The target is a nucleotidyltransferase domain-containing protein from Desulfobotulus.

Target sequence: MEGDRAFGLPDGVLAKIIEAVFACEGVRELLLFGSRAKGNFRTGSDIDLALVGEGLTLKDLNRIRVRLDDLCLPYTIDLVDYGNIQDLRVKAHIDRKGIVLASRNEKKAVPFCQ

Starting antibody Fv, numbered sequentially along each chain: VH: EVKLLESGGGLVKPGGSLKLSCTASGISVNTLLMSWVRQIPEKRLEWVASIDSVGNTFYPDSVAGRFTISRDNVRNILYLQMSSLRSEDTALYYCARTNSLNYWGQGTLVTVSS VL: DIVMTQAAFSNPVTLGTSASISCRSTKSVLDGEGNTVLYWYLQKPGQSPQLLIYQLSNRASGVPNRFSSSGSGTDFTLRISRVEAEDVGVYYCAQNLDDLYTFGGGTKLEIK

Backbone model:
């Protein structure tokens, strides 16, 4: 069955990624950048994700990486904490060209990352 | 949830000054692109300022030198300082967020009239 | 500046049929990364603008798939299949090439 593809990804892949990322309470926004945010991406291109949030720790990022790995997707996912980006050119690029995939819109108690 | 609330609009005489505020919740104003967009009485939208996370600011020629975008990261407020106001600056002023303008406030009305 | 041009009114449409809204730019809005930085916004009566489409053809979160957008060069089209009463409002195209935004004048969708 052919479905709509966003950024060259099969149906439901983005939804799974979003769910795994937002299981961690500290994440406010999830952005796509890099090759898949560009108009000429390829099917095999890496998935570059930036997390915007407050109080994200290395442990939080590692938990999210484990959750993403557990999805067993056939993609390389590169995950960065927006707040820890040291190269200001990369940070400004994300500001101008990054694509917001999702933001935390709900008020509820959310379990911490496992 | 992301909420943006503008304030500080009002009636001001030509040549006067006014400072608008946009109070944000659910996100930090010092992350990603933040913008001011106005809606002119003919129902046209006009972008008037942007600021990115590294401090670069952007203005159209129509307001360059008269308007200044800034932010207070502690209070989480985006500002628009307007000076040398003209009747054609009369508009509803919106605060907006991200490079795609994903989020908009409700606007604050500025009327410039003698 | 890149000028974005829209007709002030669409051709009136019957509910449940398709509508098309055109937008033209004075020059290409293709950036150096291969993205066409064209956007569509809907302003329903009494509301703030809301994003419908970003970067030519991507639907914003929560936007039904009956909205689609296409185009190339300087000519762009928003299509609405199966128009519903809640689609009434003013549709704006916009571009942000080189971090400088300009908006079209808006097209009011009319239902007959």
């Amino acid at each position: 069955m052919e479905g709509d593809r966003a950024f060259g990804l099969p149906d439901g892949v983005l939804a799974k990624i979003i769910e795994a990322v937002f299981a961690c309470e500290g994440v406010r926004e999830l952005l796509l950048f890099g090759s898949r945010a560009k108009g000429n991406f390829r099917t095999g291109s890496d998935i570059d994700l930036a997390l915007v949030g407050e109080g994200l720790t290395l442990k939080d990022l590692n938990r999210i990486r484990v959750r993403l790995d557990d999805l067993c997707l056939p993609y390389t996912i590169d995950l960065v904490d927006y707040g820890n980006i040291q190269d200001l050119r990369v940070k400004a690029h994300i500001d101008r060209k990054g694509i917001v995939l999702a933001s935390r819109n709900e008020k509820k108690a959310v379990p911490f990352c496992q | 949830e992301v909420k943006l609330l503008e304030s500080g609009g009002g009636l001001v005489k030509p040549g006067g000054s006014l400072k608008l505020s946009c109070t944000a919740s659910g996100i930090s104003v010092n992350t990603l692109l933040m913008s001011w967009v106005r809606q002119i009485p003919e129902k046209r939208l006009e972008w008037v300022a942007s600021i990115d996370s590294v401090g670069n600011t952007f203005y159209p020629d129509s307001v360059a030198g008269r308007f200044t975008i800034s932010r207070d990261n502690v209070r989480n407020i985006l500002y628009l300082q307007m000076s040398s106001l003209r009747s054609e600056d009369t508009a509803l002023y919106y605060c907006a967020r991200t490079n795609s303008l994903n989020y908009w406030g409700q606007g604050t009305l500025v009327t410039v009239s003698s | 500046d890149i000028v974005m041009t829209q007709a002030a009114f669409s051709n009136p449409v019957t509910l449940g049929t398709s509508a098309s809204i055109s937008c033209r730019s004075t020059k290409s809005v293709l950036d150096g990364e291969g993205n066409t930085v064209l956007y569509w916004y809907l302003q329903k009566p009494g509301q703030s603008p809301q994003l419908l489409i970003y970067q030519l053809s991507n639907r914003a979160s929560g936007v039904p798939n009956r909205f689609s957008s296409s185009g190339s060069g300087t000519d762009f089209t928003l299509r609405i299949s199966r128009v519903e009463a809640e689609d009434v409002g003013v549709y704006y195209c916009a571009q942000n090439l080189d971090d400088l935004y300009t908006f079209g004048g808006g097209t009011k969708l009319e239902i007959k």

However plausible they look, all structures and binding effects here are computed, not measured.

Scoring VH L32I + VH Y103V suggests much poorer binding than the starting design, our initial reference. In that design, VH Leu32 in CDR-H1 packs against the target's Leu31, Val52 and Tyr82, with a backbone hydrogen bond to Tyr82, while VH Tyr103 in CDR-H3 hydrogen-bonds to target Ser103. The candidate cannot be placed reliably on the target. Isoleucine's branch near the backbone may fit the hydrophobic patch badly, and valine has no hydroxyl, but neither mutation can be singled out.

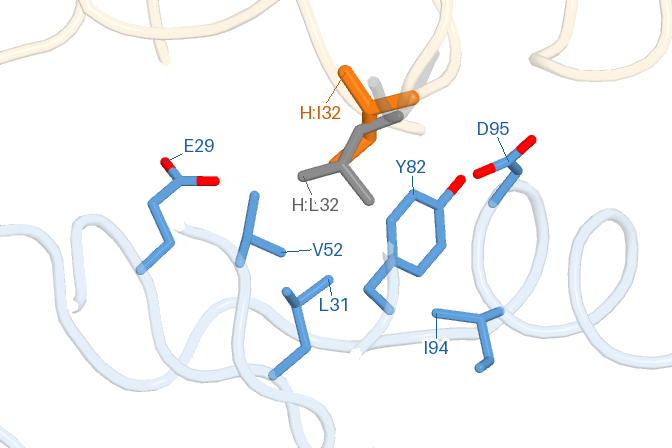
VH L32I near target Leu31, Val52 and Tyr82, with the old side chain gray, the new one orange and target residues blue. Here and below, any dashes link polar atoms that lie close in one sampled model; the description keeps to bonds found in a majority of the models.

With VH S28G + VL R59N, the predicted interaction is essentially preserved, and the reference stays. VH Ser28 and VL Arg59 only graze target Glu54 and Asp4, respectively, and their replacements make no lasting contact. VL picks up contacts near the target's C-terminus, with no evident benefit.

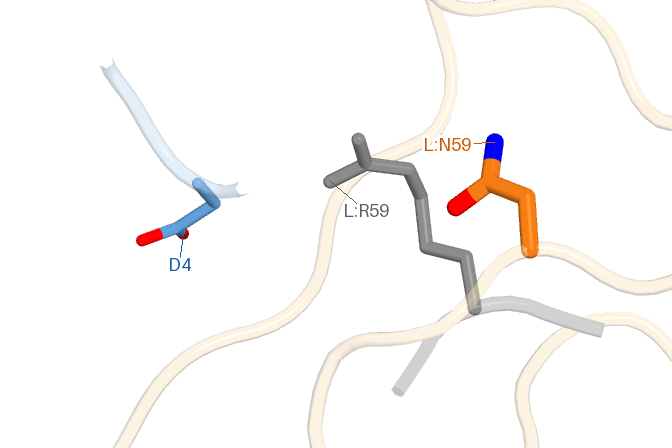
VL R59N near target Asp4.

According to the prediction, VH Y103W + VL N35V makes the binder no better or worse at holding the target, so it is not kept. VH Trp103 trades the Ser103 hydrogen bond for packing on target Val100. In CDR-L1, VL Val35 lies against target Lys38 and Lys97 but cannot make asparagine's hydrogen bonds to the Ala37 and Gly39 backbone. Packing elsewhere on target Phe7, Ile99 and Val100 is lost, so gains and losses may cancel.

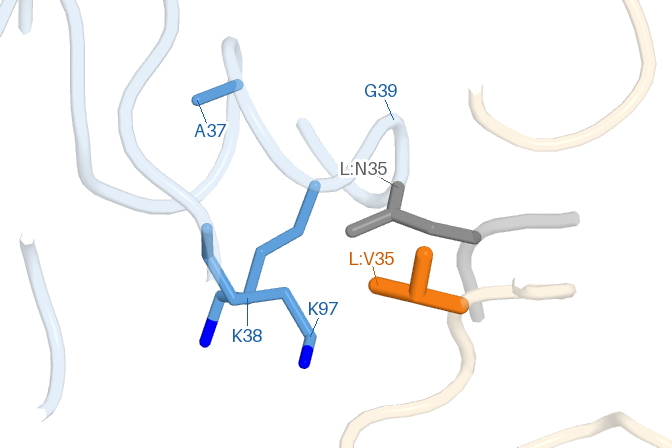
VL N35V among target Ala37, Lys38, Gly39 and Lys97.

VH T98N + VL D31E likely makes a tighter binder and becomes the reference. VH Asn98 retains little of threonine's packing on target Val100. VL Glu31, one methylene longer than aspartate, keeps the salt bridge to target Lys97 and now packs against it too. The pose shifts: VL Asp99 gains a salt bridge to Lys97, while the VH Asp52 bridge to target Arg96 and the VH Tyr103 hydrogen bond disappear. Pairing Lys97 with two carboxylates is a plausible source of the gain, though the mutations are not tested separately.

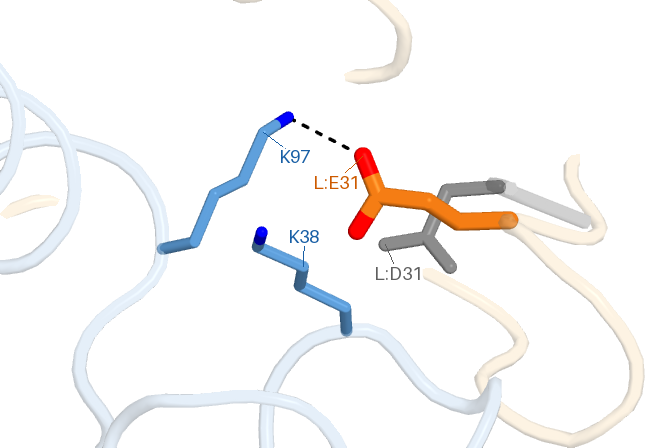
VL D31E near target Lys38 and Lys97, with the old binder laid onto the new pose.

One would expect VL G34L to bind more tightly than the reference, and it is carried forward. Glycine at this CDR-L1 position offers only a backbone hydrogen bond to target Gly39. Leucine keeps that bond and adds packing on Gly39 and Phe41. Covering this aromatic loop residue with a nonpolar side chain probably explains the improvement.

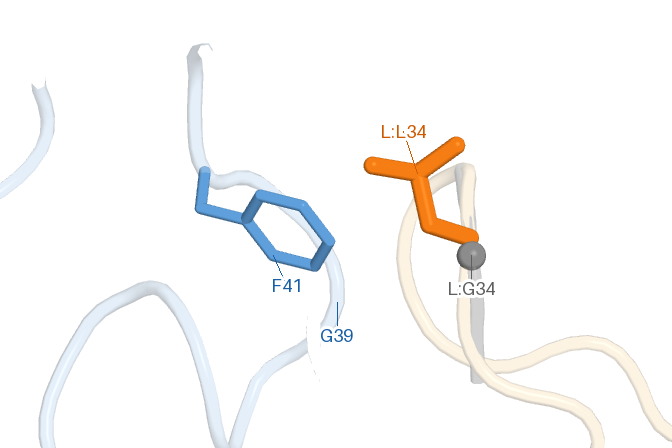
VL G34L beside target Gly39 and Phe41.

With VH N56D + VL L34I, binding is expected to decrease, and the reference stands. VH Asn56 in CDR-H2 hardly reaches target Ala92, whereas aspartate forms a salt bridge with Arg96, as VH Asp52 again does. VL Ile34 still packs on target Gly39 and Phe41 but loses the backbone hydrogen bond, and neighboring VL Asn35 loses its bond to the target Arg36 backbone. Isoleucine's branching may disturb the loop, although the aspartate could share the blame.

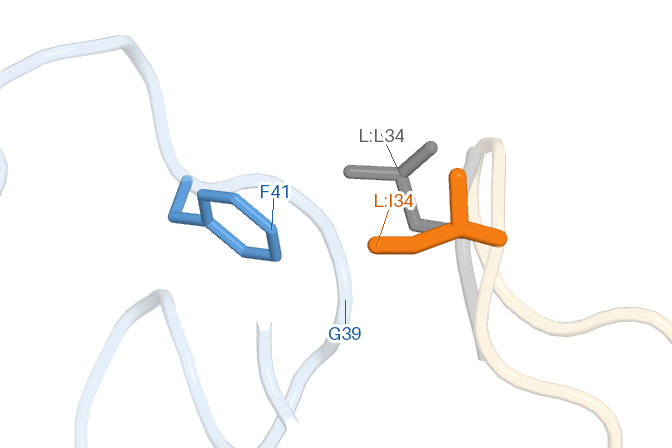
VL L34I beside target Gly39 and Phe41.

Scoring VH N56Q + VH F58L suggests unchanged binding, and neither mutation is kept. VH Gln56 brushes target Arg96 instead of Ala92, and VH Leu58 takes over phenylalanine's packing on Arg96. The VH Asp52 bridge to Arg96 appears here too without a gain, which suggests that extra charge pairing with this arginine is worth little.

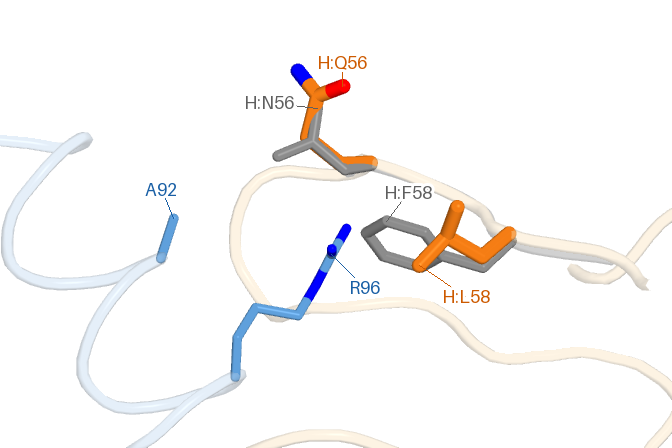
VH N56Q + VH F58L near target Ala92 and Arg96.

In the VH N102S + VH Y103R candidate, the modelled interaction is weakened, so the reference is unchanged. VH Asn102 has only a glancing contact with target Val100, and serine has no steady one. VH Tyr103 skims target Glu29 and Ser103, while arginine just reaches Glu106. Such faint contacts do not explain the loss; an effect on the shape of CDR-H3 is possible.

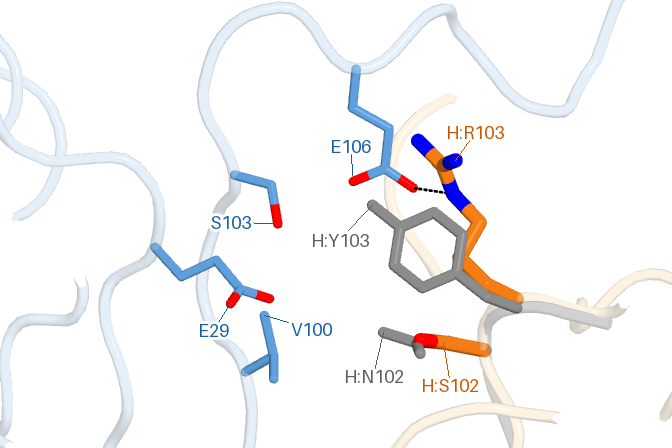
VH N102S + VH Y103R near target Glu29, Val100, Ser103 and Glu106.

According to the prediction, VH N99L makes the binder far worse at holding the target, and it is dropped. VH Asn99 in CDR-H3 packs on target Arg96 and hydrogen-bonds to the backbone of Asp95, Arg96 and Gly98, where a helix gives way to a strand. Leucine is similar in size but has no amide, and makes only marginal contact with Asp95 and Gly98. The target backbone there probably needs a polar partner.

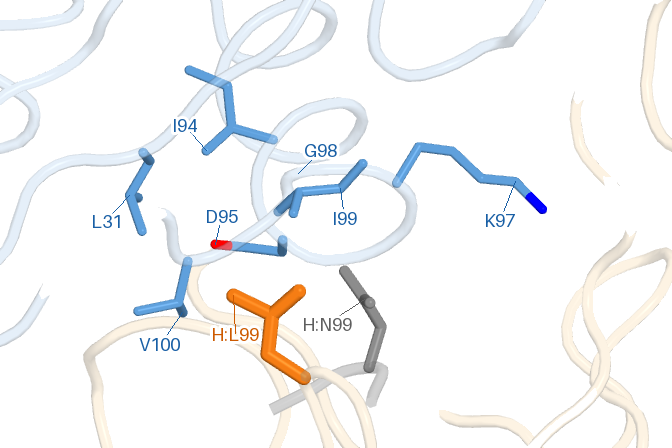
VH N99L near target Asp95, Lys97 and Gly98.

VH S53N likely makes a much looser binder than the reference and is also set aside. The hydroxyl of VH Ser53 in CDR-H2 hydrogen-bonds to both Tyr82 and Asp95 of the target. Asparagine loses both bonds, leaving only the one from its backbone to Asp95. Polarity alone seems insufficient: the site appears to suit a small hydroxyl that can link the two residues.

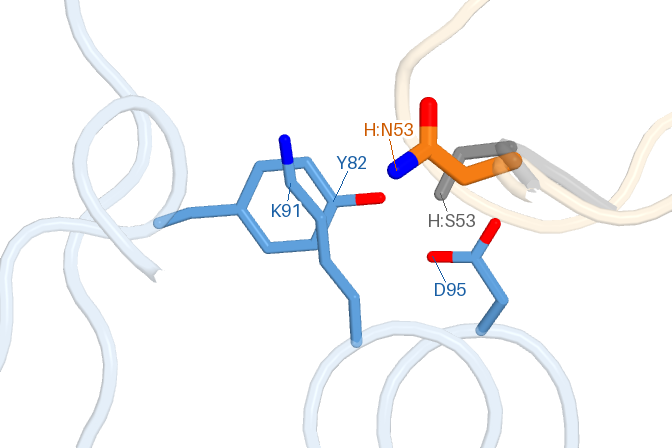
VH S53N near target Tyr82, Lys91 and Asp95.

One would expect VH N99Y to bind far more weakly than the reference, which remains in place. Tyrosine packs on target Arg96 and Lys97 but makes none of asparagine's hydrogen bonds to the target backbone. Together with the leucine result, this suggests that nonpolar or aromatic bulk cannot substitute for a compact, well-placed amide.

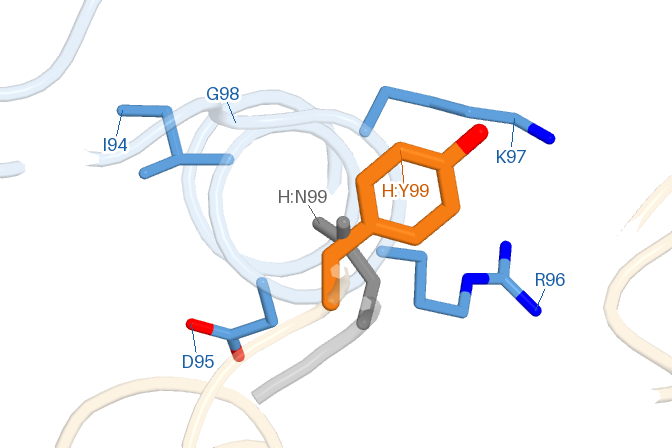
VH N99Y near target Asp95, Arg96, Lys97 and Gly98.

With VH S100D + VL N58F, binding is expected to increase, and this candidate becomes the reference. Neither serine nor aspartate at VH position 100 contacts the target steadily. In CDR-L2, VL Asn58 packs on target Phe7, and phenylalanine extends that contact to Ala6. An aromatic ring suits this nonpolar loop and is the likelier contributor, but an indirect effect of the aspartate cannot be excluded.

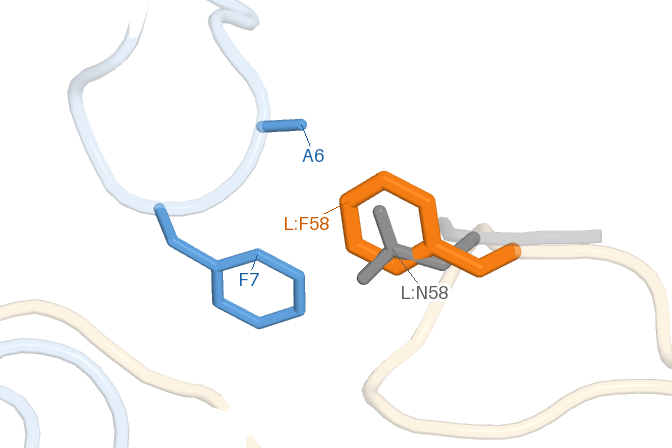
VL N58F against target Ala6 and Phe7.

Scoring VL Y54F + VL S61F suggests about the same binding, so the reference holds. Framework residue VL 54 packs on target Ile99 with or without its hydroxyl. VL Ser61 scarcely meets target Glu106, whereas phenylalanine lies along Glu106, Lys107 and Lys108. This charged stretch near the C-terminus presumably offers a ring little hydrophobic reward.

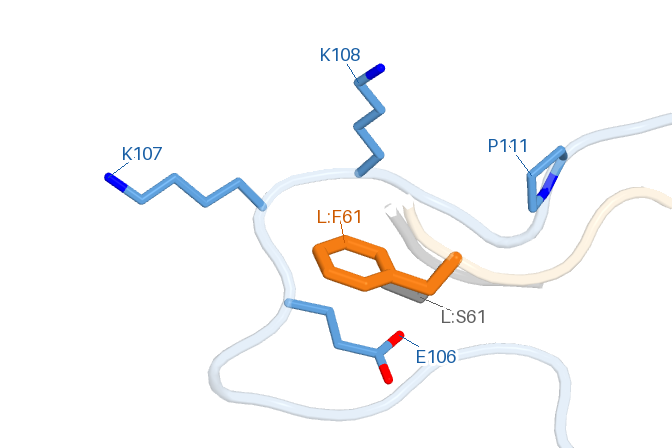
VL S61F near target Glu106, Lys107 and Lys108.

In the VH F58L + VL S57R candidate, the computed interaction is preserved, and neither mutation is adopted. This time VH Leu58 loses the packing on target Arg96. VL Arg57, replacing a serine with no stable contact, packs on target Asp4 and hydrogen-bonds to the Arg5 backbone. These peripheral changes may offset each other, or both may matter little.

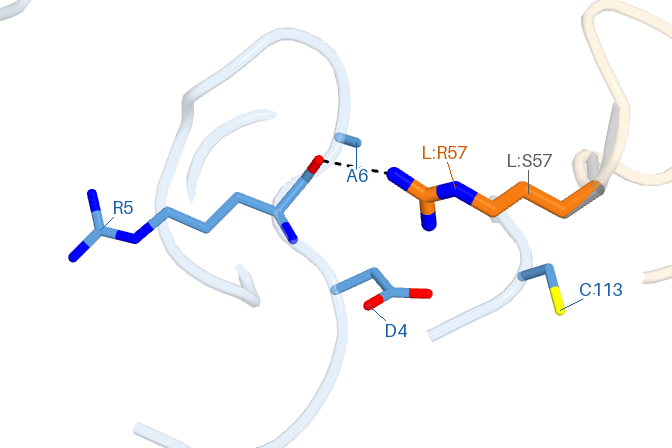
VL S57R near target Asp4, Arg5 and Ala6.

According to the prediction, VH G26A leaves the binder's hold on the target about the same, and glycine stays. Both residues at this CDR-H1 position hydrogen-bond to target Arg28 through their backbone, and the added methyl finds no new contact.

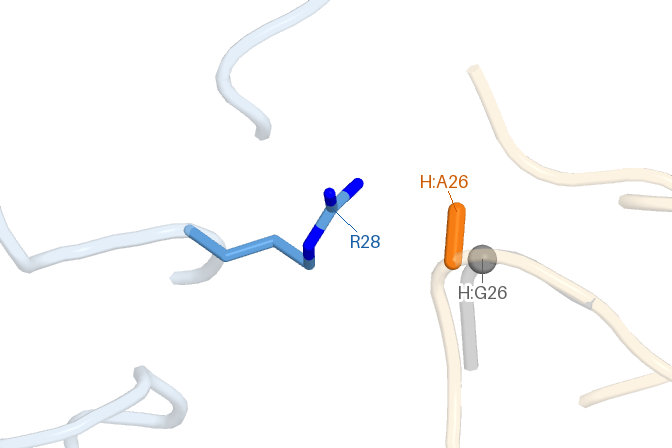
VH G26A beside target Arg28.

VL L34Q + VL S61A likely makes the binder neither tighter nor looser, and it does not replace the reference. VL Gln34 keeps leucine's packing on target Gly39 and Phe41 and the backbone bond to Gly39, while adding side-chain hydrogen bonds to the backbone of both. VL Ala61 packs on target Glu106, which serine only grazes. The new bonds may merely repay the cost of taking an amide out of water, and position 34 apparently need not be nonpolar.

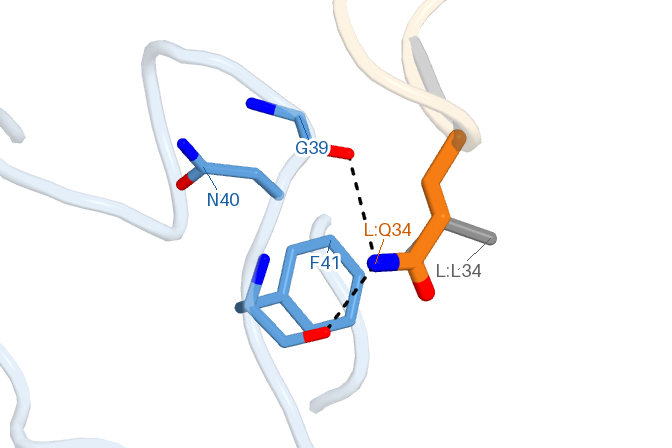
VL L34Q near target Gly39, Asn40 and Phe41.

The best design overall carries VH T98N + VH S100D + VL D31E + VL G34L + VL N58F. It is predicted to bind far better than the start, with a confidently modelled interface.

Final sequence: VH: EVKLLESGGGLVKPGGSLKLSCTASGISVNTLLMSWVRQIPEKRLEWVASIDSVGNTFYPDSVAGRFTISRDNVRNILYLQMSSLRSEDTALYYCARNNDLNYWGQGTLVTVSS VL: DIVMTQAAFSNPVTLGTSASISCRSTKSVLEGELNTVLYWYLQKPGQSPQLLIYQLSFRASGVPNRFSSSGSGTDFTLRISRVEAEDVGVYYCAQNLDDLYTFGGGTKLEIK

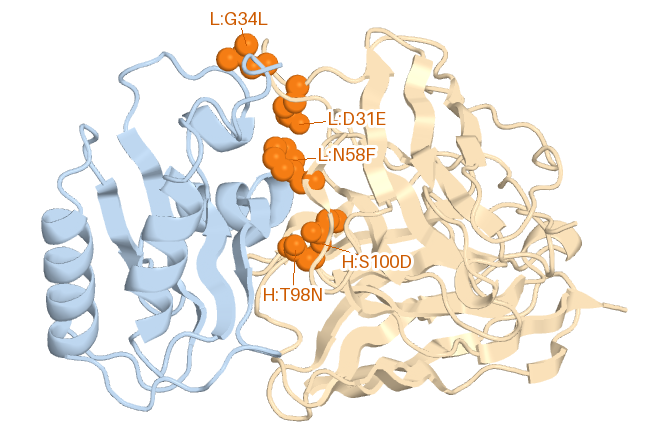
The final complex, with the target pale blue, the binder pale orange and side chains that differ from the start as orange spheres.

Above all, the predictions favor keeping two small polar residues around target Asp95: VH Ser53, whose hydroxyl links it to Tyr82, and VH Asn99, whose amide meets the backbone of Asp95, Arg96 and Gly98. They also favor VL Glu31 and VL Asp99 pairing with target Lys97, leucine or glutamine at VL 34 covering Gly39 and Phe41 with its backbone bond intact, and probably an aromatic ring at VL 58 against Ala6 and Phe7. VH Leu32 on target Leu31 and Tyr82 is best left alone, as is the untested salt bridge from VH Arg97 to target Glu29.

The predictions argue against asparagine at VH 53 and leucine or tyrosine at VH 99. Isoleucine at VH 32 or VL 34 and valine or arginine at VH 103 are suspect, though each is seen only alongside another mutation. Extra salt bridges to target Arg96, and added contacts with the target's Asp4 and Arg5 or the stretch from Glu106 onward, bring no predicted gain.